The target is caspase-10 isoform X2 from Amniota, possibly a single domain of it: MSSRNQSWIFGPEDNGREKLRRRLLSIDSNLGDLEVQKLKFLCRDFVPHKKLEKASSALDIFDHLINEELLSEEDTFLLAELLYIMKQNSLLRHLGYTKEQVKGLLPTRKQVSPFRL

The starting design is a 71-residue minibinder: MSIKELLRYMIRQLILAIHRAARRSSKGREKVEEAKPIQREVRRDKRMSEEELERALRRLEAILEELEEDA

Predicted starting complex, target first:
Amino acid sequence: MSSRNQSWIFGPEDNGREKLRRRLLSIDSNLGDLEVQKLKFLCRDFVPHKKLEKASSALDIFDHLINEELLSEEDTFLLAELLYIMKQNSLLRHLGYTKEQVKGLLPTRKQVSPFRL
Amino acid sequence: MSIKELLRYMIRQLILAIHRAARRSSKGREKVEEAKPIQREVRRDKRMSEEELERALRRLEAILEELEEDA
Repeated sequence: MSSRNQSWIFGPEDNGREKLRRRLLSIDSNLGDLEVQKLKFLCRDFVPHKKLEKASSALDIFDHLINEELLSEEDTFLLAELLYIMKQNSLLRHLGYTKEQVKGLLPTRKQVSPFRL
Repeated sequence: MSIKELLRYMIRQLILAIHRAARRSSKGREKVEEAKPIQREVRRDKRMSEEELERALRRLEAILEELEEDA
């Protein structure tokens, strides 16, 4: 009768998704209403307006990003870029990034440095 | 930054551009779904060669081009 943990304790893919969800919950708990509004603003170009209107927390936006495969346990770079833009350096560390790592991965050409998120 | 890291960064930027262009195109949902298998392949295979990454990049560029023609 203790199978409830077994059904939620997972194969490798499920274990990774559980780890991602824990990190996202931690990040969400550190984002207040103002930060959520900033996140909505930054995501206007790639999250549908209806989804942004309905979002009451960052978790709603993260769920959309996961469903669109813009966020996964193997690739959290978009979220790291968003947090960097939002000046949330401490939360970058929750994802395992430093400010310098995100900054160093962004512009690839000198003449083009659009910070496009 | 290695060449492979640069290619992976460019692939991520193309995927974002596809999502942005898809919002302006009636074919947008279709093209986002076409990009996902390519995205998964690149994400799941950490050992892809430069040539394989360049091929994935070109496939995504073609998807973006089709979206921009419809916009």

The site combines an acidic stretch of the target (E68, E69, E74, D75) with hydrophobic side chains (F46, L70, F77, L78), the loop around D45, and a flank near L105 and P107. The binder's helix 1 presents R12, L16, H19 and R20, while helix 2 faces the acidic stretch with R29, K36, Q39, R40 and R43. All structures and binding changes here come from computation, and none has been checked by experiment. Each trial mutates the binder and is compared with the working design, the best one so far.

Trial 1. How does Y9→E + R23→P look for binding?

Prediction: Poor; binding deteriorates. In helix 1, Y9 and R23 only graze the target. E9 forms a salt bridge with target R109 and lies against V112, but P23 has no lasting contact, the binder shifts, and its M1 leaves target L105. Proline may disturb the helix, though either mutation could be responsible. The starting design remains the working design.

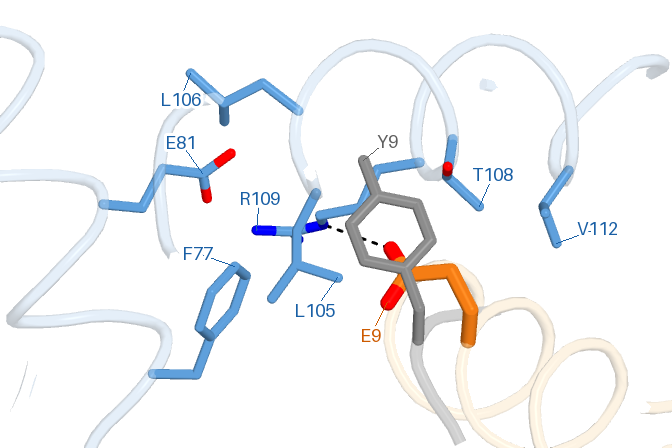
Y9→E near target F77, E81, R109 and V112, with the old side chain gray, the new one orange and target residues blue. In every panel, a dashed line is a polar contact in that particular model; the discussion ignores those that don't recur across predictions.

Trial 2. What is the net effect on binding of A17→D + R23→K?

Prediction: A net gain. In helix 1, A17 has no stable partner, whereas D17 forms a salt bridge with target R116. K23 turns arginine's glancing approach into hydrogen bonds with the backbone of target R44 and V47, and rests against F46. Lysine's amino group suits exposed backbone carbonyls, but the credit cannot be divided between the mutations. Both enter the working design.

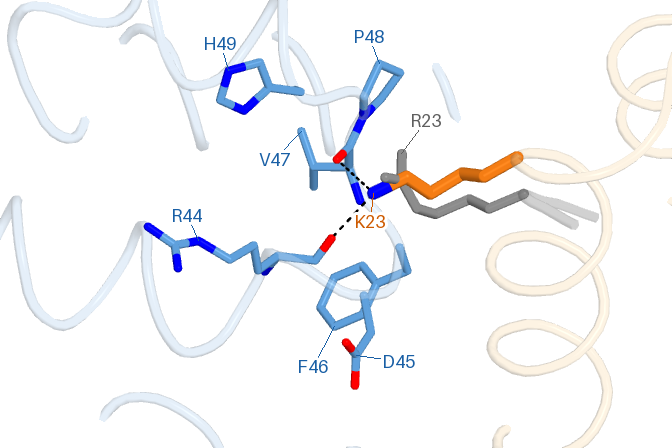
R23→K beside the target segment from R44 to H49.

Trial 3. Assume R12→Q + R20→F are introduced. Is binding expected to drop?

Prediction: Yes, sharply. In helix 1, R12 forms a salt bridge with target D75 and lies against F77, while R20 rests on target D45. The variant has no reliable modelled placement, so its new contacts cannot be described. Removing positive charges next to acidic residues is a plausible cause. The pair is discarded.

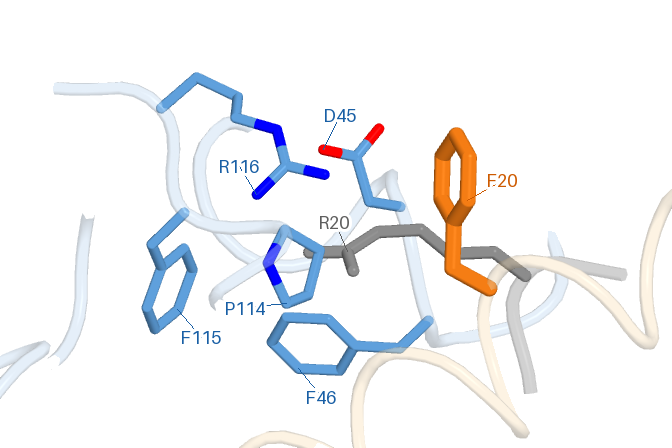
R20→F with target D45, F46, P114, F115 and R116.

Trial 4. How would you characterise the binding outcome of V32→K?

Prediction: Impaired binding. V32 in helix 2 just reaches target E68. K32 forms a salt bridge with it, but binder R29 loses its own bridge to that glutamate, and binder M1 leaves target P107. The lysine seems to replace an existing interaction instead of adding one. Valine stays.

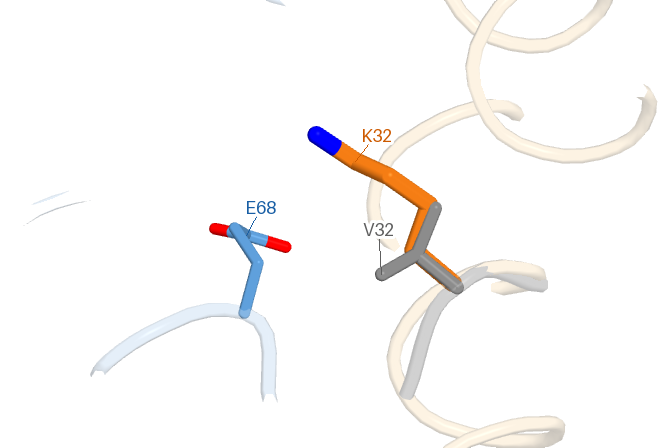
V32→K beside target E68.

Trial 5. How does binding fare with R12→M?

Prediction: Very poorly; it deteriorates greatly. Methionine preserves the contact with target F77 but cannot form arginine's salt bridge with D75. Since this mutation stands alone, it suggests that a long hydrophobic chain is not enough and that the charge matters. That also fits the loss with glutamine in trial 3. R12 is retained.

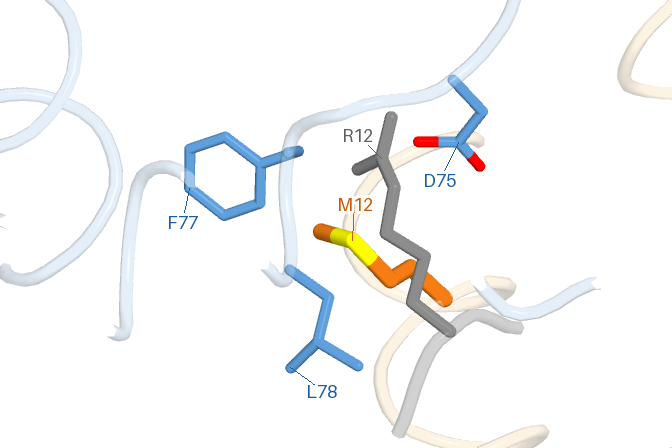
R12→M with target D75, F77 and L78.

Trial 6. What is the net effect of altering the working design with L16→Y + R43→P?

Prediction: A net loss in binding. Y16 touches the same target residues as leucine: F46, L70, L78 and P114. In helix 2, P43 still meets target E74 and D75 but gives up arginine's salt bridges with E69 and E74 and its hydrogen bond to S72. Those losses, a helix strained by proline, or the bulkier tyrosine could each contribute. Neither mutation is kept.

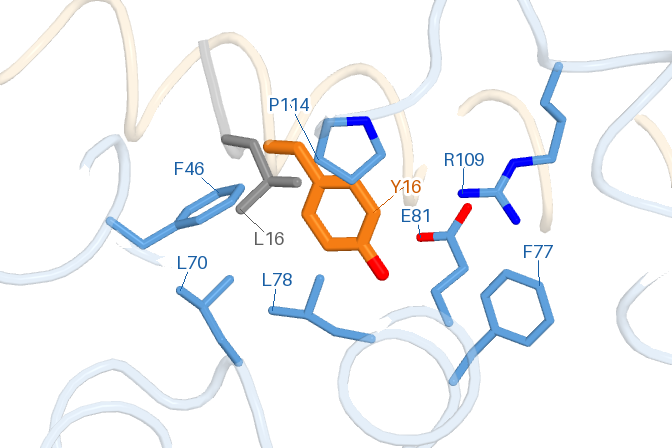
L16→Y among target F46, L70, F77, L78 and P114.

Trial 7. Suppose R40→V is introduced. Is binding predicted to drop?

Prediction: Yes, it drops. R40 in helix 2 both lies against target E69 and forms a salt bridge with it. Valine keeps only the touch. Binder Q39 gains a hydrogen bond to the backbone of target E68, which apparently does not make up for the missing charge pair. R40 stays.

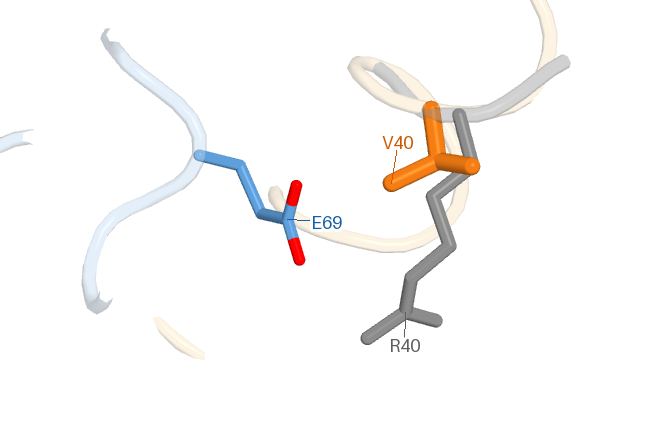
R40→V beside target E69.

Trial 8. What binding outcome follows from Y9→W + Q13→R?

Prediction: Impaired binding. In the working design, Y9 lies against target L106, P107 and V112 and hydrogen-bonds to the V112 backbone. W9 instead bonds to the L105 backbone and touches Q111. Position 13 in helix 1 goes from marginal contact to a salt bridge with target E81 and contact with P107. Meanwhile binder M1 loses target L105 and P107, so the larger side chains may unsettle this flank. Both are dropped.

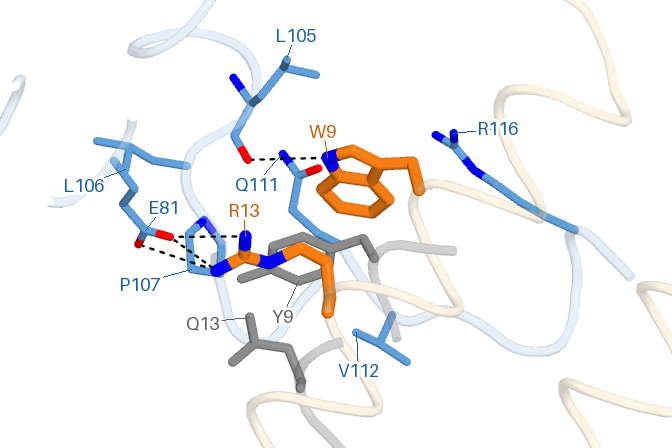
Y9→W and Q13→R with target E81, L105, L106, P107, Q111 and V112.

Trial 9. How does M10→R look for binding?

Prediction: Promising; binding improves. Neither methionine nor arginine at this helix 1 position makes a persistent contact with the target, so the interface contacts do not explain the gain. Extra positive charge near an acidic site, or an effect on the binder's own helix, is only a possibility. R10 joins the working design.

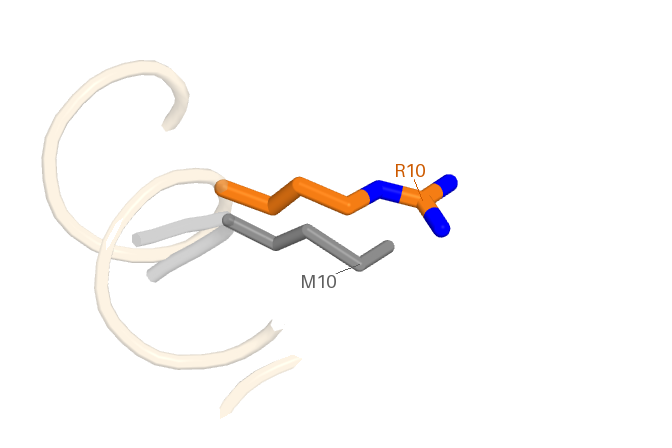
M10→R, with no target residue close enough to be drawn.

Trial 10. What is the net effect on binding of L6→F + K36→H?

Prediction: Essentially none. In helix 1, L6 skims target P107, whereas F6 rests on S113. In helix 2, H36 stays against target E68 and E69, but replaces lysine's salt bridge to E68 with a hydrogen bond and loses the bond to the N67 backbone. Both mutations may be tolerated, or their effects may cancel. The working design is unchanged.

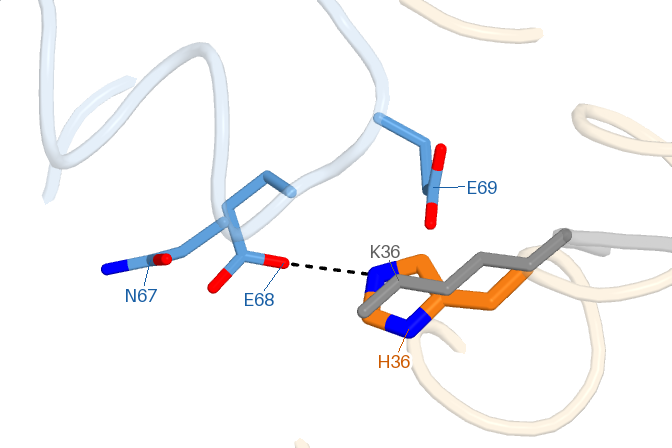
K36→H with target N67, E68 and E69.

Trial 11. Assume L16→T + Q39→I are made. Is binding expected to fall?

Prediction: Yes, steeply. L16 spans target F46, L70 and L78, while the shorter, more polar threonine reaches only F46. In helix 2, Q39 hydrogen-bonds to the backbone of target E69, which isoleucine's side chain cannot do. A poorly filled hydrophobic patch and a lost polar contact are both reasonable explanations. The pair is set aside.

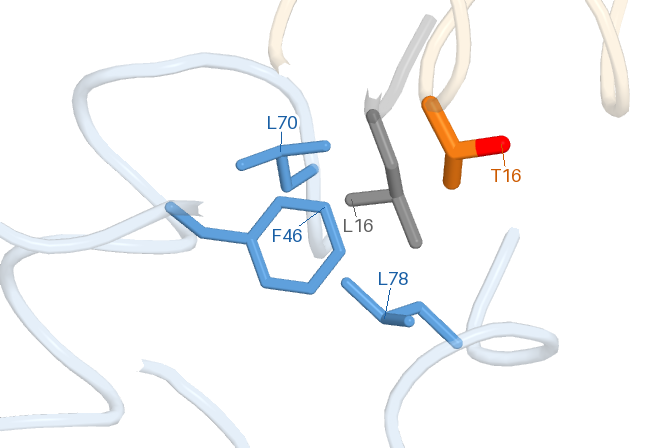
L16→T with target F46, L70 and L78.

Trial 12. How would you describe binding with Q13→R + Q39→Y?

Prediction: Severely impaired. R13 again forms a salt bridge with target E81, where glutamine makes only slight contact. Y39 hydrogen-bonds to target D75 in place of glutamine's bond to the E69 backbone. Elsewhere, binder L16 loses target F46 and binder M1 loses L105. The new polar contacts may come at the expense of hydrophobic fit, though neither mutation is isolated. Both glutamines stay.

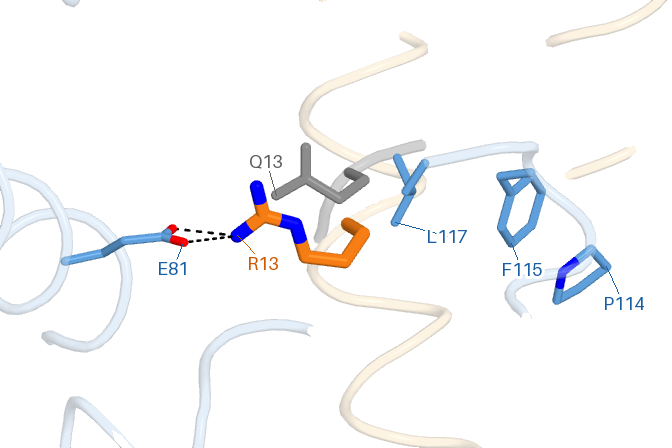
Q13→R with target E81, P114, F115 and L117.

Trial 13. What is the outlook for binding with R20→E + K23→A?

Prediction: Very poor; binding deteriorates markedly. R20 lies against target D45 and F46, and E20 puts a negative charge next to the negative D45. A23 cannot make lysine's hydrogen bonds to the backbone of target R44 and V47 and has no stable contact. Repulsion and lost anchoring probably weaken the hold on this loop, in unknown proportions. Neither is adopted.

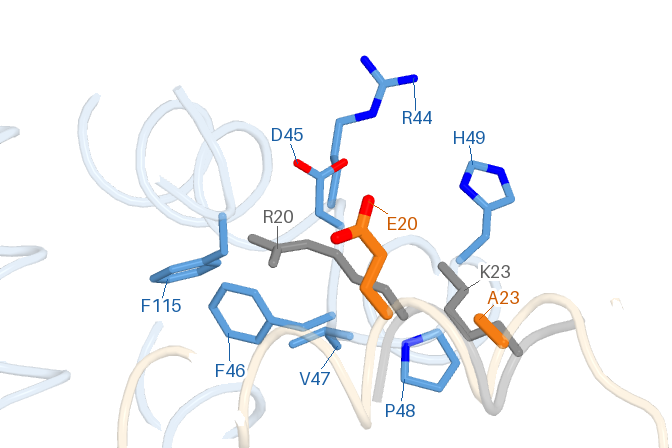
K23→A and R20→E with target R44, D45, F46 and V47.

Trial 14. What net effect does R24→Y have on binding?

Prediction: A net loss. Position 24 in helix 1 has no regular target contact as either residue. However, binder R20 loses target F46, and binder K23 loses its hydrogen bond to the V47 backbone. The effect therefore seems indirect, acting through the neighbouring side chains. R24 is retained.

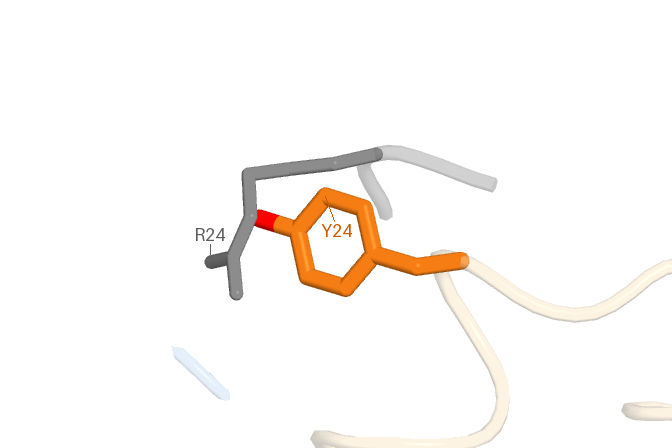
R24→Y, with no target residue near enough to be drawn.

Trial 15. Suppose R43→N is introduced. Is binding predicted to drop?

Prediction: No, it stays about level. Asparagine gives up the salt bridges with target E69 and E74 and the hydrogen bond to S72, touching only D75. Binder R44 now lies against target E74, and binder Q39 against E69, which may compensate. The lost bridges alone are thus an unlikely explanation for trial 6. With no gain, the working design keeps R43.

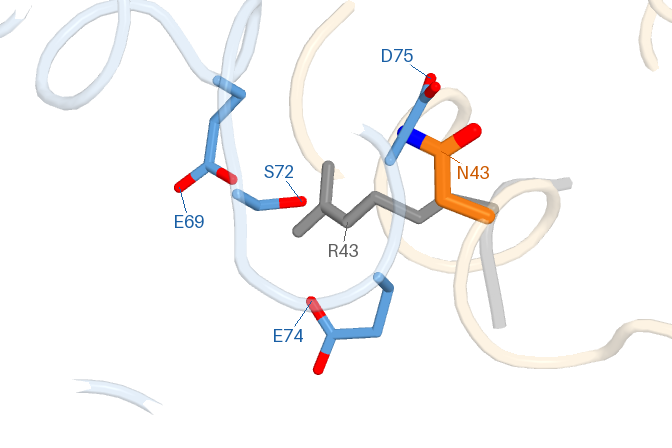
R43→N with target E69, S72, E74 and D75.

Trial 16. How would you characterise the binding outcome of L16→F?

Prediction: Greatly impaired binding. F16 keeps target L70 and L78 and adds F77 and P114, but loses F46. Binder M1, Y9 and R43 also lose contact with target L105, P107 and D75, respectively. Shape appears to matter beyond hydrophobicity, with leucine seating the helix better. This agrees with the tyrosine and threonine variants, although those carried other mutations. L16 stays.

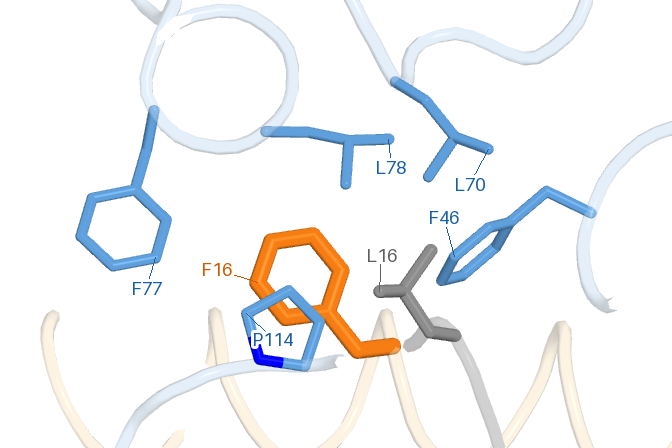
L16→F among target F46, L70, F77, L78 and P114.

Trial 17. How does K23→Y + R43→K look for binding?

Prediction: Very poor; binding falls substantially. Y23 rests on target P48 and loses the hydrogen bonds to the backbone of target R44 and V47. K43 remains positive but touches only target D75, without arginine's salt bridges. Because asparagine at 43 makes a similar retreat at little predicted cost, position 23 is the likelier cause, though that is an inference. Both mutations are discarded.

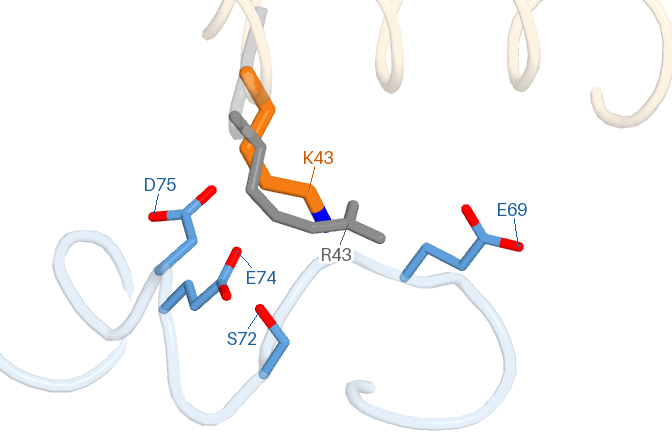
R43→K with target E69, S72, E74 and D75.

Trial 18. What is the net effect on binding of I3→R + V32→I?

Prediction: A net gain. Near the start of helix 1, I3 has no consistent partner, while R3 lies against target F115, and binder E5 gains contact with target L105. I32, like valine, only brushes target E68. Arginine can sit favorably against an aromatic ring, so the new contacts point toward position 3, but the mutations are not tested apart. Both are carried forward.

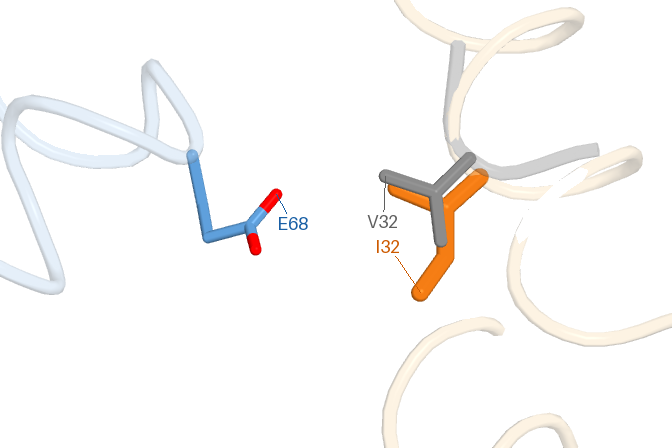
V32→I beside target E68.

The best design overall carries I3→R + M10→R + A17→D + R23→K + V32→I: MSRKELLRYRIRQLILDIHRAAKRSSKGREKIEEAKPIQREVRRDKRMSEEELERALRRLEAILEELEEDA

It is predicted to bind far better than the starting design, and its interface is modelled with confidence.

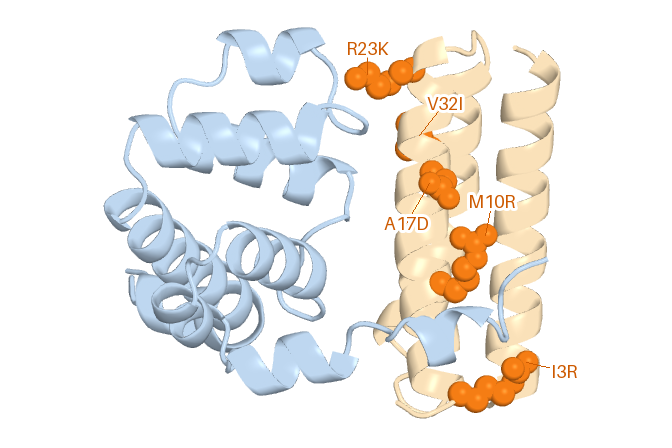
The whole final complex, with the target pale blue, the binder pale orange and side chains that differ from the start as orange spheres.

For this target, the predictions favor a hydrophobic centre surrounded by well-placed positive charges. Binder position 16 is best served by leucine, fitted against target F46, L70 and L78, with H19 alongside. Position 12 calls for arginine, pairing with target D75 while lying against F77, and position 40 for a positive partner to target E69. At the target's D45 loop, R20 and the backbone hydrogen bonds of K23 are favored, as is Q39 at the E69 backbone, although that evidence comes from paired mutations. Binder M1, R3, E5, L6 and Y9 cover the target flank from L105 to F115. R10 and R24 are preferred despite making no steady contact, while position 43 tolerates asparagine.

The predictions argue against an uncharged residue at 12 or 40, an aromatic or small polar residue at 16, and a lysine at 32 competing for target E68. With less certainty, they also discourage an acid at 20 and proline within the contacting helices. A new salt bridge is not enough by itself, since several variants gain one and are still predicted to bind worse.